# Fitting a helical minibinder to an HNH homing endonuclease

The site on this HNH homing endonuclease from Pacinivirus posed a mixed chemical problem. Nonpolar side chains lay alongside loops bearing prolines, histidines and exposed backbone, so a binder had to cover greasy surface without stranding polar groups away from water.

Target sequence: MHEIYLPIPEFENYEVSNFGNVRSTKRTKPILLKPDVTNHQHTQYARVTLSKEGITYRIAVHRLVAKVFIPNPHNKPHVNHIDNNGINNHVSNLEWCTHVENMQHSAKQGRQDLARKLGCEAASAKCELEMNQRFKIEMGDRFIKSETEGNRRYVTYVCKFCRYTYKTRSDLMPIKRHGICNSCAKEQDIV

The starting minibinder, 63 residues long: SREEQEEALLELAALAEKRFKRYLDRRFGRRGRGRARRRRAAYRIFLKSLEPFMKYARRALSQ

The two are predicted to dock like this:
């Protein structure tokens, strides 16, 4: 899925992407906002500060993504991270839910984490699983997913420093820079 | 590019539909007497809500 930006309702000078990146459009060149990551009940959440009419608002990124990209015809009040990783604000990881559904999801996820292993799979699927395990070890919760599109493998991740979500070819990410975007690697003098 | 944006919109629509079908399965089940009628009606309401989103998103991206 390619990254696209849409306007945030109620905040006319801001846009949010389907990856969970937020940018200000107040200036000619859009400026990405660095999310603030806070812990809540052992779960990290990403928040951004938006301004409207001189007043600042600290808003959860996952709610912005869901509000803009996920239809909510039943007006459910909460947004759930399907994988229970609160910095994974990719639209594919978010769903509208009720308080009861949110509590049931958390209990189910704990049971399902252990039920899955070593199926009989194709050799390419096994290699893909091993790659994902390496990315997860190196990036932890900042590893979002990897996927194959055509003959290329892509990785989606949250940058260690700027906390933006990027999708890049896995073969173009050197081991020394796993989980670090090109701009931040340059700033940190990592080649 | 316009192709990448349209592909992303189609993938977003497909994701929304997949999740709504999962909701329908939980609420109405996949089989049952009057539940099939209610399931179809709910799905049509979903489709009517999806169309304005797609139109809005395409307009926003063309600017």
């Amino acid at each position: 899925m390619h990254e696209i930006y849409l306007p945030i309702p109620e905040f006319e000078n801001y846009e949010v992407s389907n990856f969970g990146n937020v940018r200000s459009t107040k200036r000619t060149k859009p400026i990405l906002l660095k999310p603030d990551v806070t812990n809540h009940q052992h779960t990290q959440y990403a928040r951004v500060t938006l301004s409207k009419e001189g007043i600042t608002y600290r808003i959860a990124v996952h709610r912005l993504v869901a509000k803009v990209f996920i239809p909510n015809p039943h007006n459910k009040p909460h947004v759930n991270h399907i994988d229970n990783n609160g910095i994974n604000n990719h639209v594919s990881n978010l769903e509208w839910c009720t308080h009861v559904e949110n509590m049931q999801h958390s209990a189910k996820q704990g049971r399902q984490d252990l039920a899955r292993k070593l199926g009989c799979e194709a050799a390419s699927a096994k290699c893909e699983l091993e790659m994902n395990q390496r990315f997860k070890i190196e990036m932890g919760d900042r590893f979002i997913k990897s996927e194959t599109e055509g003959n290329r493998r892509y990785v989606t991740y949250v940058c260690k420093f700027c906390r933006y979500t990027y999708k890049t070819r896995s073969d173009l990410m050197p081991i020394k820079r796993h989980g670090i975007c090109n701009s931040c690697a340059k700033e940190q003098d990592i080649v | 590019s316009r192709e990448e944006q349209e592909e992303a919109l189609l993938e977003l629509a497909a994701l929304a539909e997949k999740r709504f079908k999962r909701y329908l399965d939980r609420r109405f089940g996949r089989r049952g007497r009057g539940r099939a009628r209610r399931r179809r009606a709910a799905y049509r309401i979903f489709l009517k809500s999806l169309e304005p989103f797609m139109k809005y998103a395409r307009r926003a991206l063309s600017q």

Every structure and binding effect described here was computed, not measured.

## Candidate 1: Tyr56 to Arg

Tyr56, in the binder's second helix, only grazed target Pro7. With Arg there, predicted binding was stronger than that of the starting design, and this became the working design. Arg56 made no consistent contact in this model, while binder Ala16 and Phe53 lost touch with target Pro71 and Leu6, respectively. The contacts did not explain the gain.

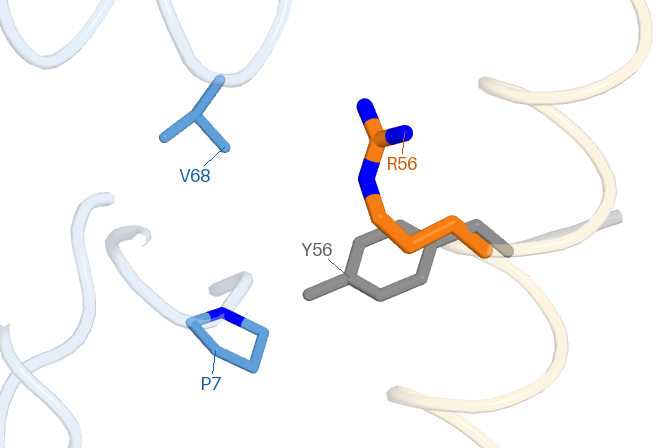
Tyr56 to Arg near target Pro7 and Val68, with the old side chain gray, the new one orange and target residues blue. Here and below, any dashes link polar atoms that lie close in one sampled model; the text follows the consensus of the predictions, so the two can differ.

## Candidate 2: Glu7 to Asp, Ala8 to Arg, Ala57 to Leu

In the first helix, Glu7 brushed target His2 and Ala8 sat against His2 and Ile4; in the second, Ala57 met target Leu6. Computed affinity declined sharply, and the mutations were dropped. No reliable bound arrangement emerged. Replacing closely packed alanines with larger residues may have crowded the interface.

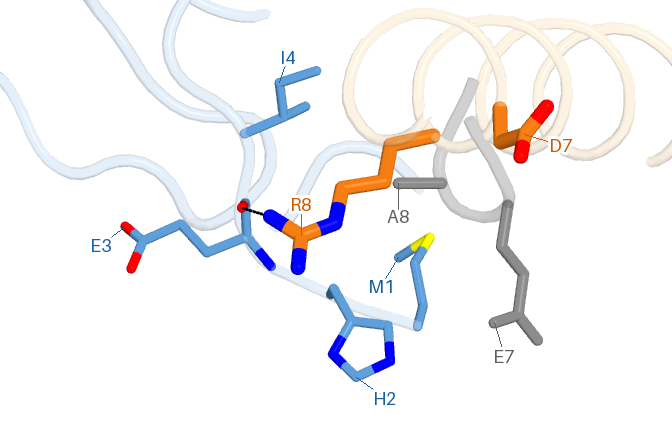
Ala8 to Arg and Glu7 to Asp, with target Met1, His2, Glu3 and Ile4.

## Candidate 3: Leu12 to Tyr

Leu12, in the first helix, lay against the target's nonpolar Met1, Phe69 and Val91. Compared with the working design, Tyr produced far looser predicted binding, so Leu stayed. The binder could not be placed with confidence, suggesting that this patch could not accommodate a rigid ring with a polar tip.

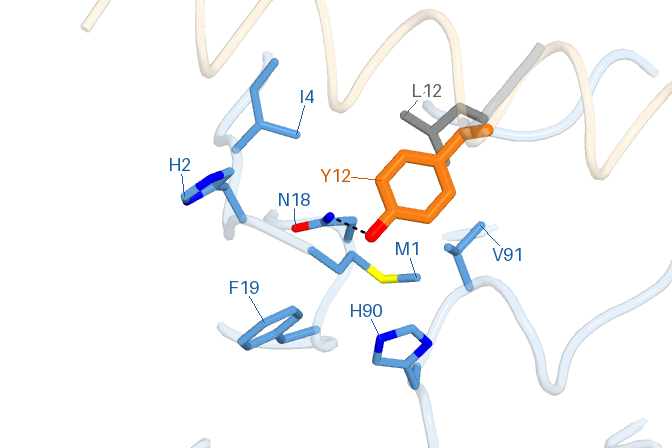
Leu12 to Tyr among target residues including Met1, Ile4, Asn18 and Val91.

## Candidate 4: Arg19 to Trp

From the first helix, Arg19 hydrogen-bonded to the target backbone at Val91, Ser92 and Leu94. With Trp in its place, affinity was expected to fall steeply, and Arg was retained. The model found no convincing complex. A bulky indole probably could not reproduce the reach and hydrogen bonding of arginine's guanidinium group.

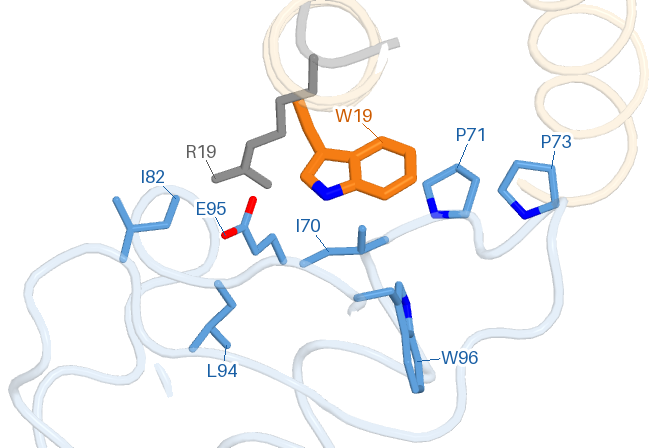
Arg19 to Trp, with target residues including Pro71, Ile82 and Leu94.

## Candidate 5: Glu11 to Gln, Leu12 to Tyr, Leu61 to Met

Binder Glu11 touched target Met1, Leu12 occupied its nonpolar patch, and Leu61, near the second helix's end, covered target Ile4 and Leu6. Predicted binding was much weaker than that of the working design, which was kept. The binder's placement was uncertain. Tyr12 had been damaging alone and could account for the loss.

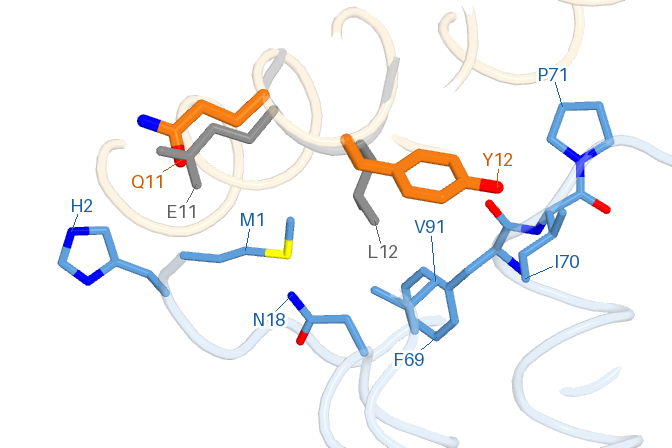
Leu12 to Tyr and Glu11 to Gln, laid onto the earlier design's pose near target Met1, Phe69 and Val91.

## Candidate 6: Ile45 to Met

Ile45, in the second helix, had no regular partner on the target. In silico, the variant's affinity was about level with the working design's, and Ile stayed. Met found no partner either, consistent with a mild nonpolar exchange outside the main interface.

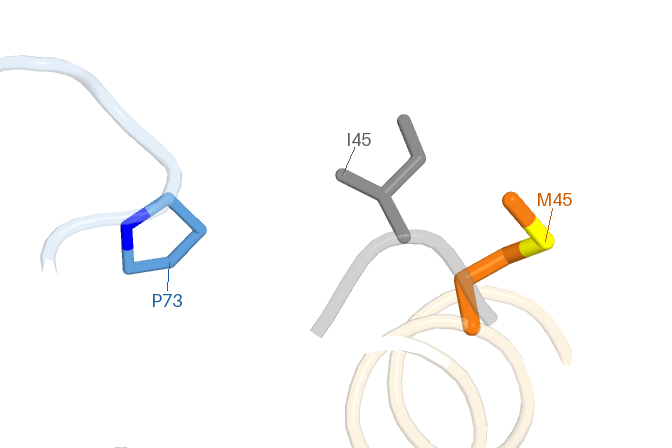
Ile45 to Met, shown with target Pro73.

## Candidate 7: Gln5 to Asp, Leu12 to Ile, Lys48 to Arg

In the first helix, Gln5 rested on target Ile4, and Leu12 on Met1, Phe69 and Val91; second-helix Lys48 made no lasting contact. Together the mutations produced tighter modelled binding, and all were carried forward.

Asp5 still met target Ile4, and Arg48 remained unengaged. Ile12 now touched target Met1, Ile4, Asn18 and Phe69. Isoleucine branches closer to the backbone than leucine and may have fitted better, although its contribution was not isolated.

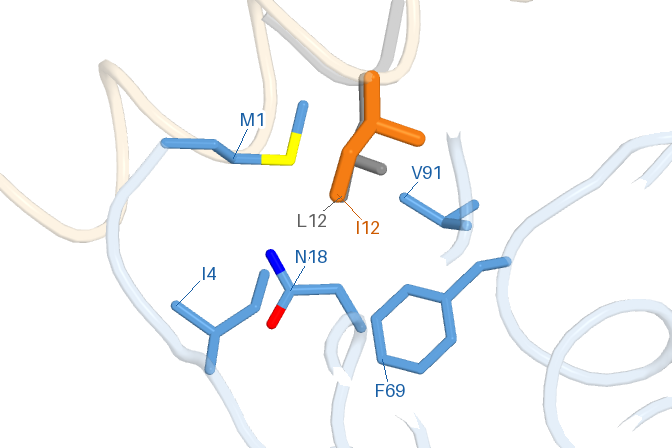
Leu12 to Ile, with target Met1, Ile4, Asn18, Phe69 and Val91.

## Candidate 8: Phe20 to Tyr, Phe53 to Leu, Ala57 to Gly

First-helix Phe20 leaned on target His74, while second-helix Phe53 and Ala57 met target Phe69 and Leu6, respectively. With these mutations, affinity was predicted to increase greatly, and the candidate became the working design.

Tyr20 lay against target Pro73 and His74 and hydrogen-bonded to the latter. Leu53 kept the Phe69 contact, while Gly57 scarcely reached Leu6. Binder Ala16 and Leu50 gained contact with target Pro71, and Ser49 with Pro73; binder Ala60 and Leu61 left target Pro7 and Leu6. The added hydroxyl and smaller second-helix residues may together have settled the binder toward the proline-bearing loop.

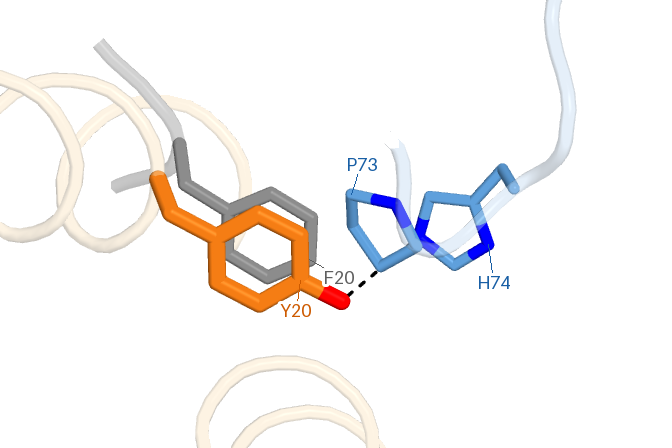
Phe20 to Tyr beside target Pro73 and His74.

## Candidate 9: Ala8 to Thr, Glu11 to Leu, Phe46 to Met

Binder Ala8 touched target His2 and Ile4, Glu11 touched Met1, and second-helix Phe46 touched Pro71. Computed binding was weaker than the working design's, and the candidate was set aside.

Thr8 added contact with target Met1 and a hydrogen bond to the His2 backbone, and Met46 kept Pro71. However, Leu11 only skimmed Met1, and binder Ser49 lost Pro73. Those losses may have outweighed the new bond.

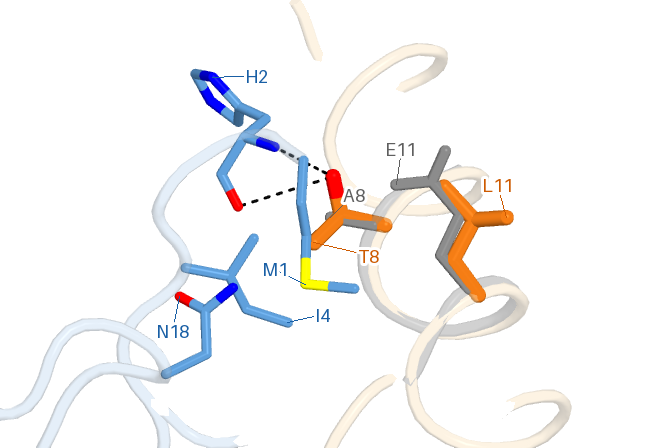
Ala8 to Thr and Glu11 to Leu, with target Met1, His2, Ile4 and Asn18.

## Candidate 10: Leu15 to Ile, Tyr20 to Asp, Leu53 to Tyr

First-helix Leu15 met target Ser92, Tyr20 engaged Pro73 and His74, and Leu53 met Phe69. In silico, affinity dropped far below that of the working design, which stood. No dependable complex was found. Losing the ring at binder position 20 or crowding position 53 could each have contributed.

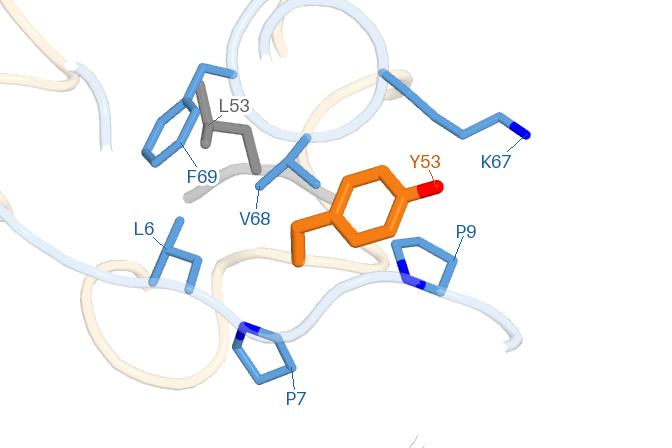
Leu53 to Tyr, laid onto the earlier design's pose near target Leu6, Val68 and Phe69.

## Candidate 11: Ala8 to Leu, Tyr20 to Gln, Leu61 to Val

Binder Ala8 sat against target His2 and Ile4, and Tyr20 against Pro73 and His74; Leu61 no longer had a steady partner. The combination produced much looser predicted binding and was discarded. Its bound geometry was unresolved, but extra bulk at position 8 and loss of the aromatic ring were plausible causes.

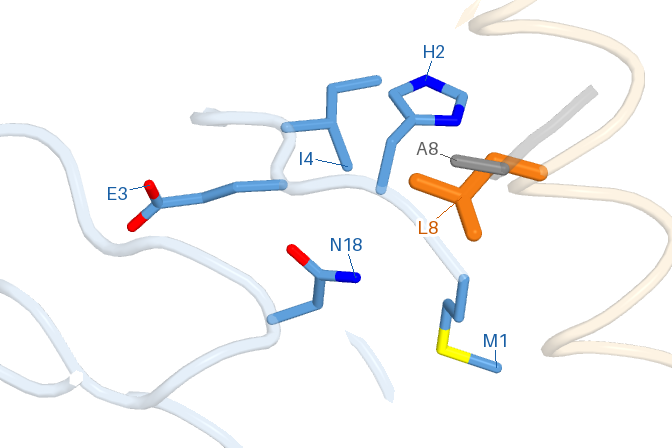
Ala8 to Leu, with target residues including Met1, His2 and Ile4.

## Candidate 12: Arg19 to Asp

Binder Arg19 now hydrogen-bonded to the backbone of target Ser92 and Leu94. With Asp, affinity was expected to decrease, so Arg stayed. Asp19 made no stable contact; binder Ile12 lost packing with target Val91 and Tyr20 with His74, though Ala60 regained Pro7. Short, acidic Asp cannot donate arginine's hydrogen bonds. As with Trp, their loss probably mattered.

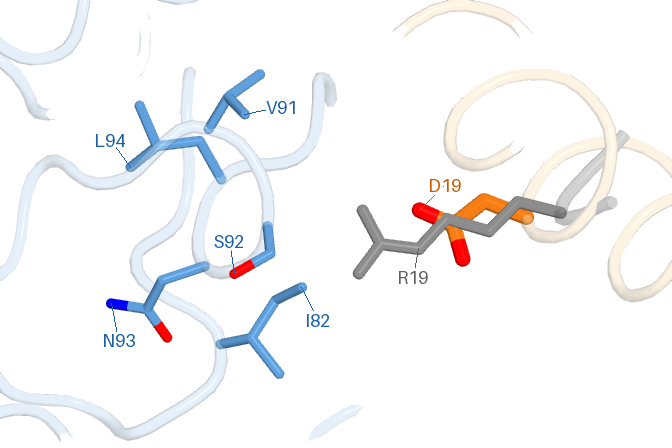
Arg19 to Asp, with target Ile82, Val91, Ser92, Asn93 and Leu94.

## Candidate 13: Glu11 to Gly, Phe46 to Asn, Leu61 to Val

Binder Glu11 rested on target Met1 and Phe46 on Pro71, while Leu61 was unengaged. Modelled binding was far weaker than the working design's, and nothing was kept. No trustworthy placement emerged. Glycine may have destabilized the first helix, and polar Asn may have been a poor cover for the proline ring.

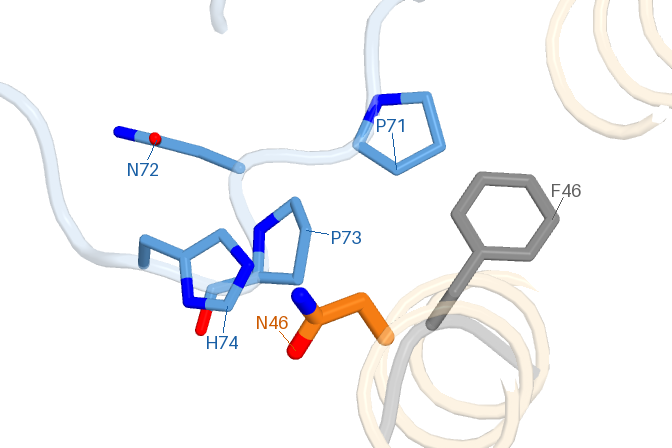
Phe46 to Asn, laid onto the earlier design's pose beside target Pro71, Asn72, Pro73 and His74.

## Candidate 14: Glu11 to Ala, Ile45 to Asp, Leu61 to Tyr

Binder Glu11 met target Met1, Ile45 had by now come against Pro73, and Leu61 lacked a partner. Computed affinity declined, leaving the working design unchanged. Ala11, Asp45 and Tyr61 only brushed target Met1, Pro73 and Ile4, respectively. Thinner packing at positions 11 and 45 was a likely cost.

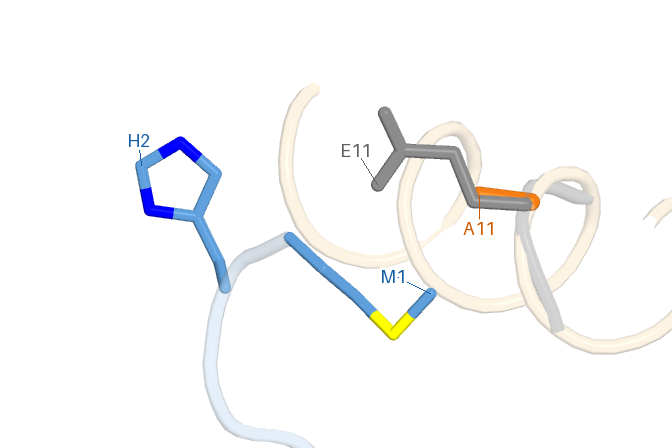
Glu11 to Ala beside target Met1 and His2.

## Candidate 15: Asp5 to Glu

Binder Asp5 lay against target Ile4 and by this stage hydrogen-bonded to His2. Glu produced roughly equivalent predicted binding, and Asp was retained. The longer acid kept the Ile4 contact without the hydrogen bond, suggesting that this bond contributed little.

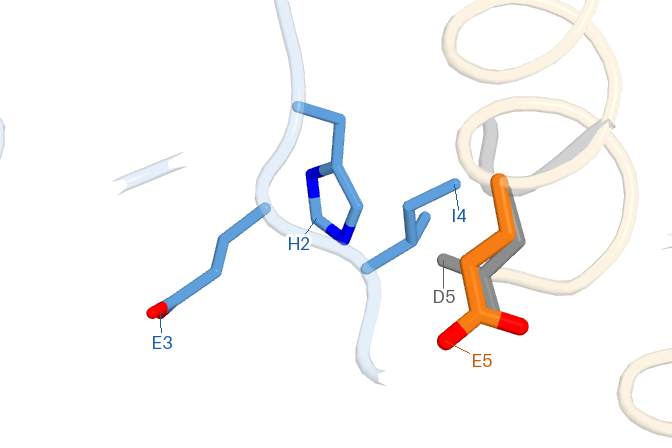
Asp5 to Glu, with target His2, Glu3 and Ile4.

## The final design

Candidate 8 was the best overall, with predicted binding far stronger than at the start. It carried Gln5 to Asp, Leu12 to Ile, Phe20 to Tyr, Lys48 to Arg, Phe53 to Leu, Tyr56 to Arg and Ala57 to Gly. In its confidently modelled interface, binder Arg56 also hydrogen-bonded to the backbone of target Val68.

Final sequence: SREEDEEALLEIAALAEKRYKRYLDRRFGRRGRGRARRRRAAYRIFLRSLEPLMKRGRRALSQ

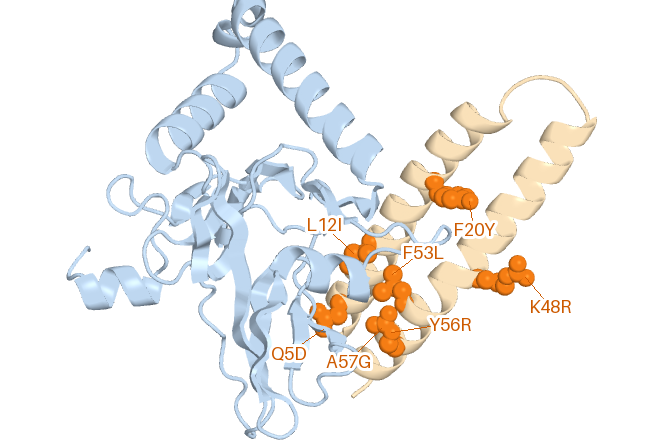
The whole final complex, with the target pale blue, the binder pale orange and side chains that differ from the start as orange spheres.

## What this target wants from a binder

The predictions favored a branched aliphatic residue at binder position 12, against target Met1, Phe69 and Val91, and Arg at 19 to reach the target backbone at Ser92 and Leu94. Single mutations argued against Tyr at 12 and Trp or Asp at 19.

Less certainly, because these mutations came in groups, the predictions favored Tyr20 against target Pro73 and His74, nonpolar Ile45 and Phe46 over the target's prolines, Leu53 against target Phe69, and Glu11 alongside target Met1. They disfavored combinations that enlarged binder positions 8 or 57, replaced Glu11, or put acids or amides at 20, 45 or 46.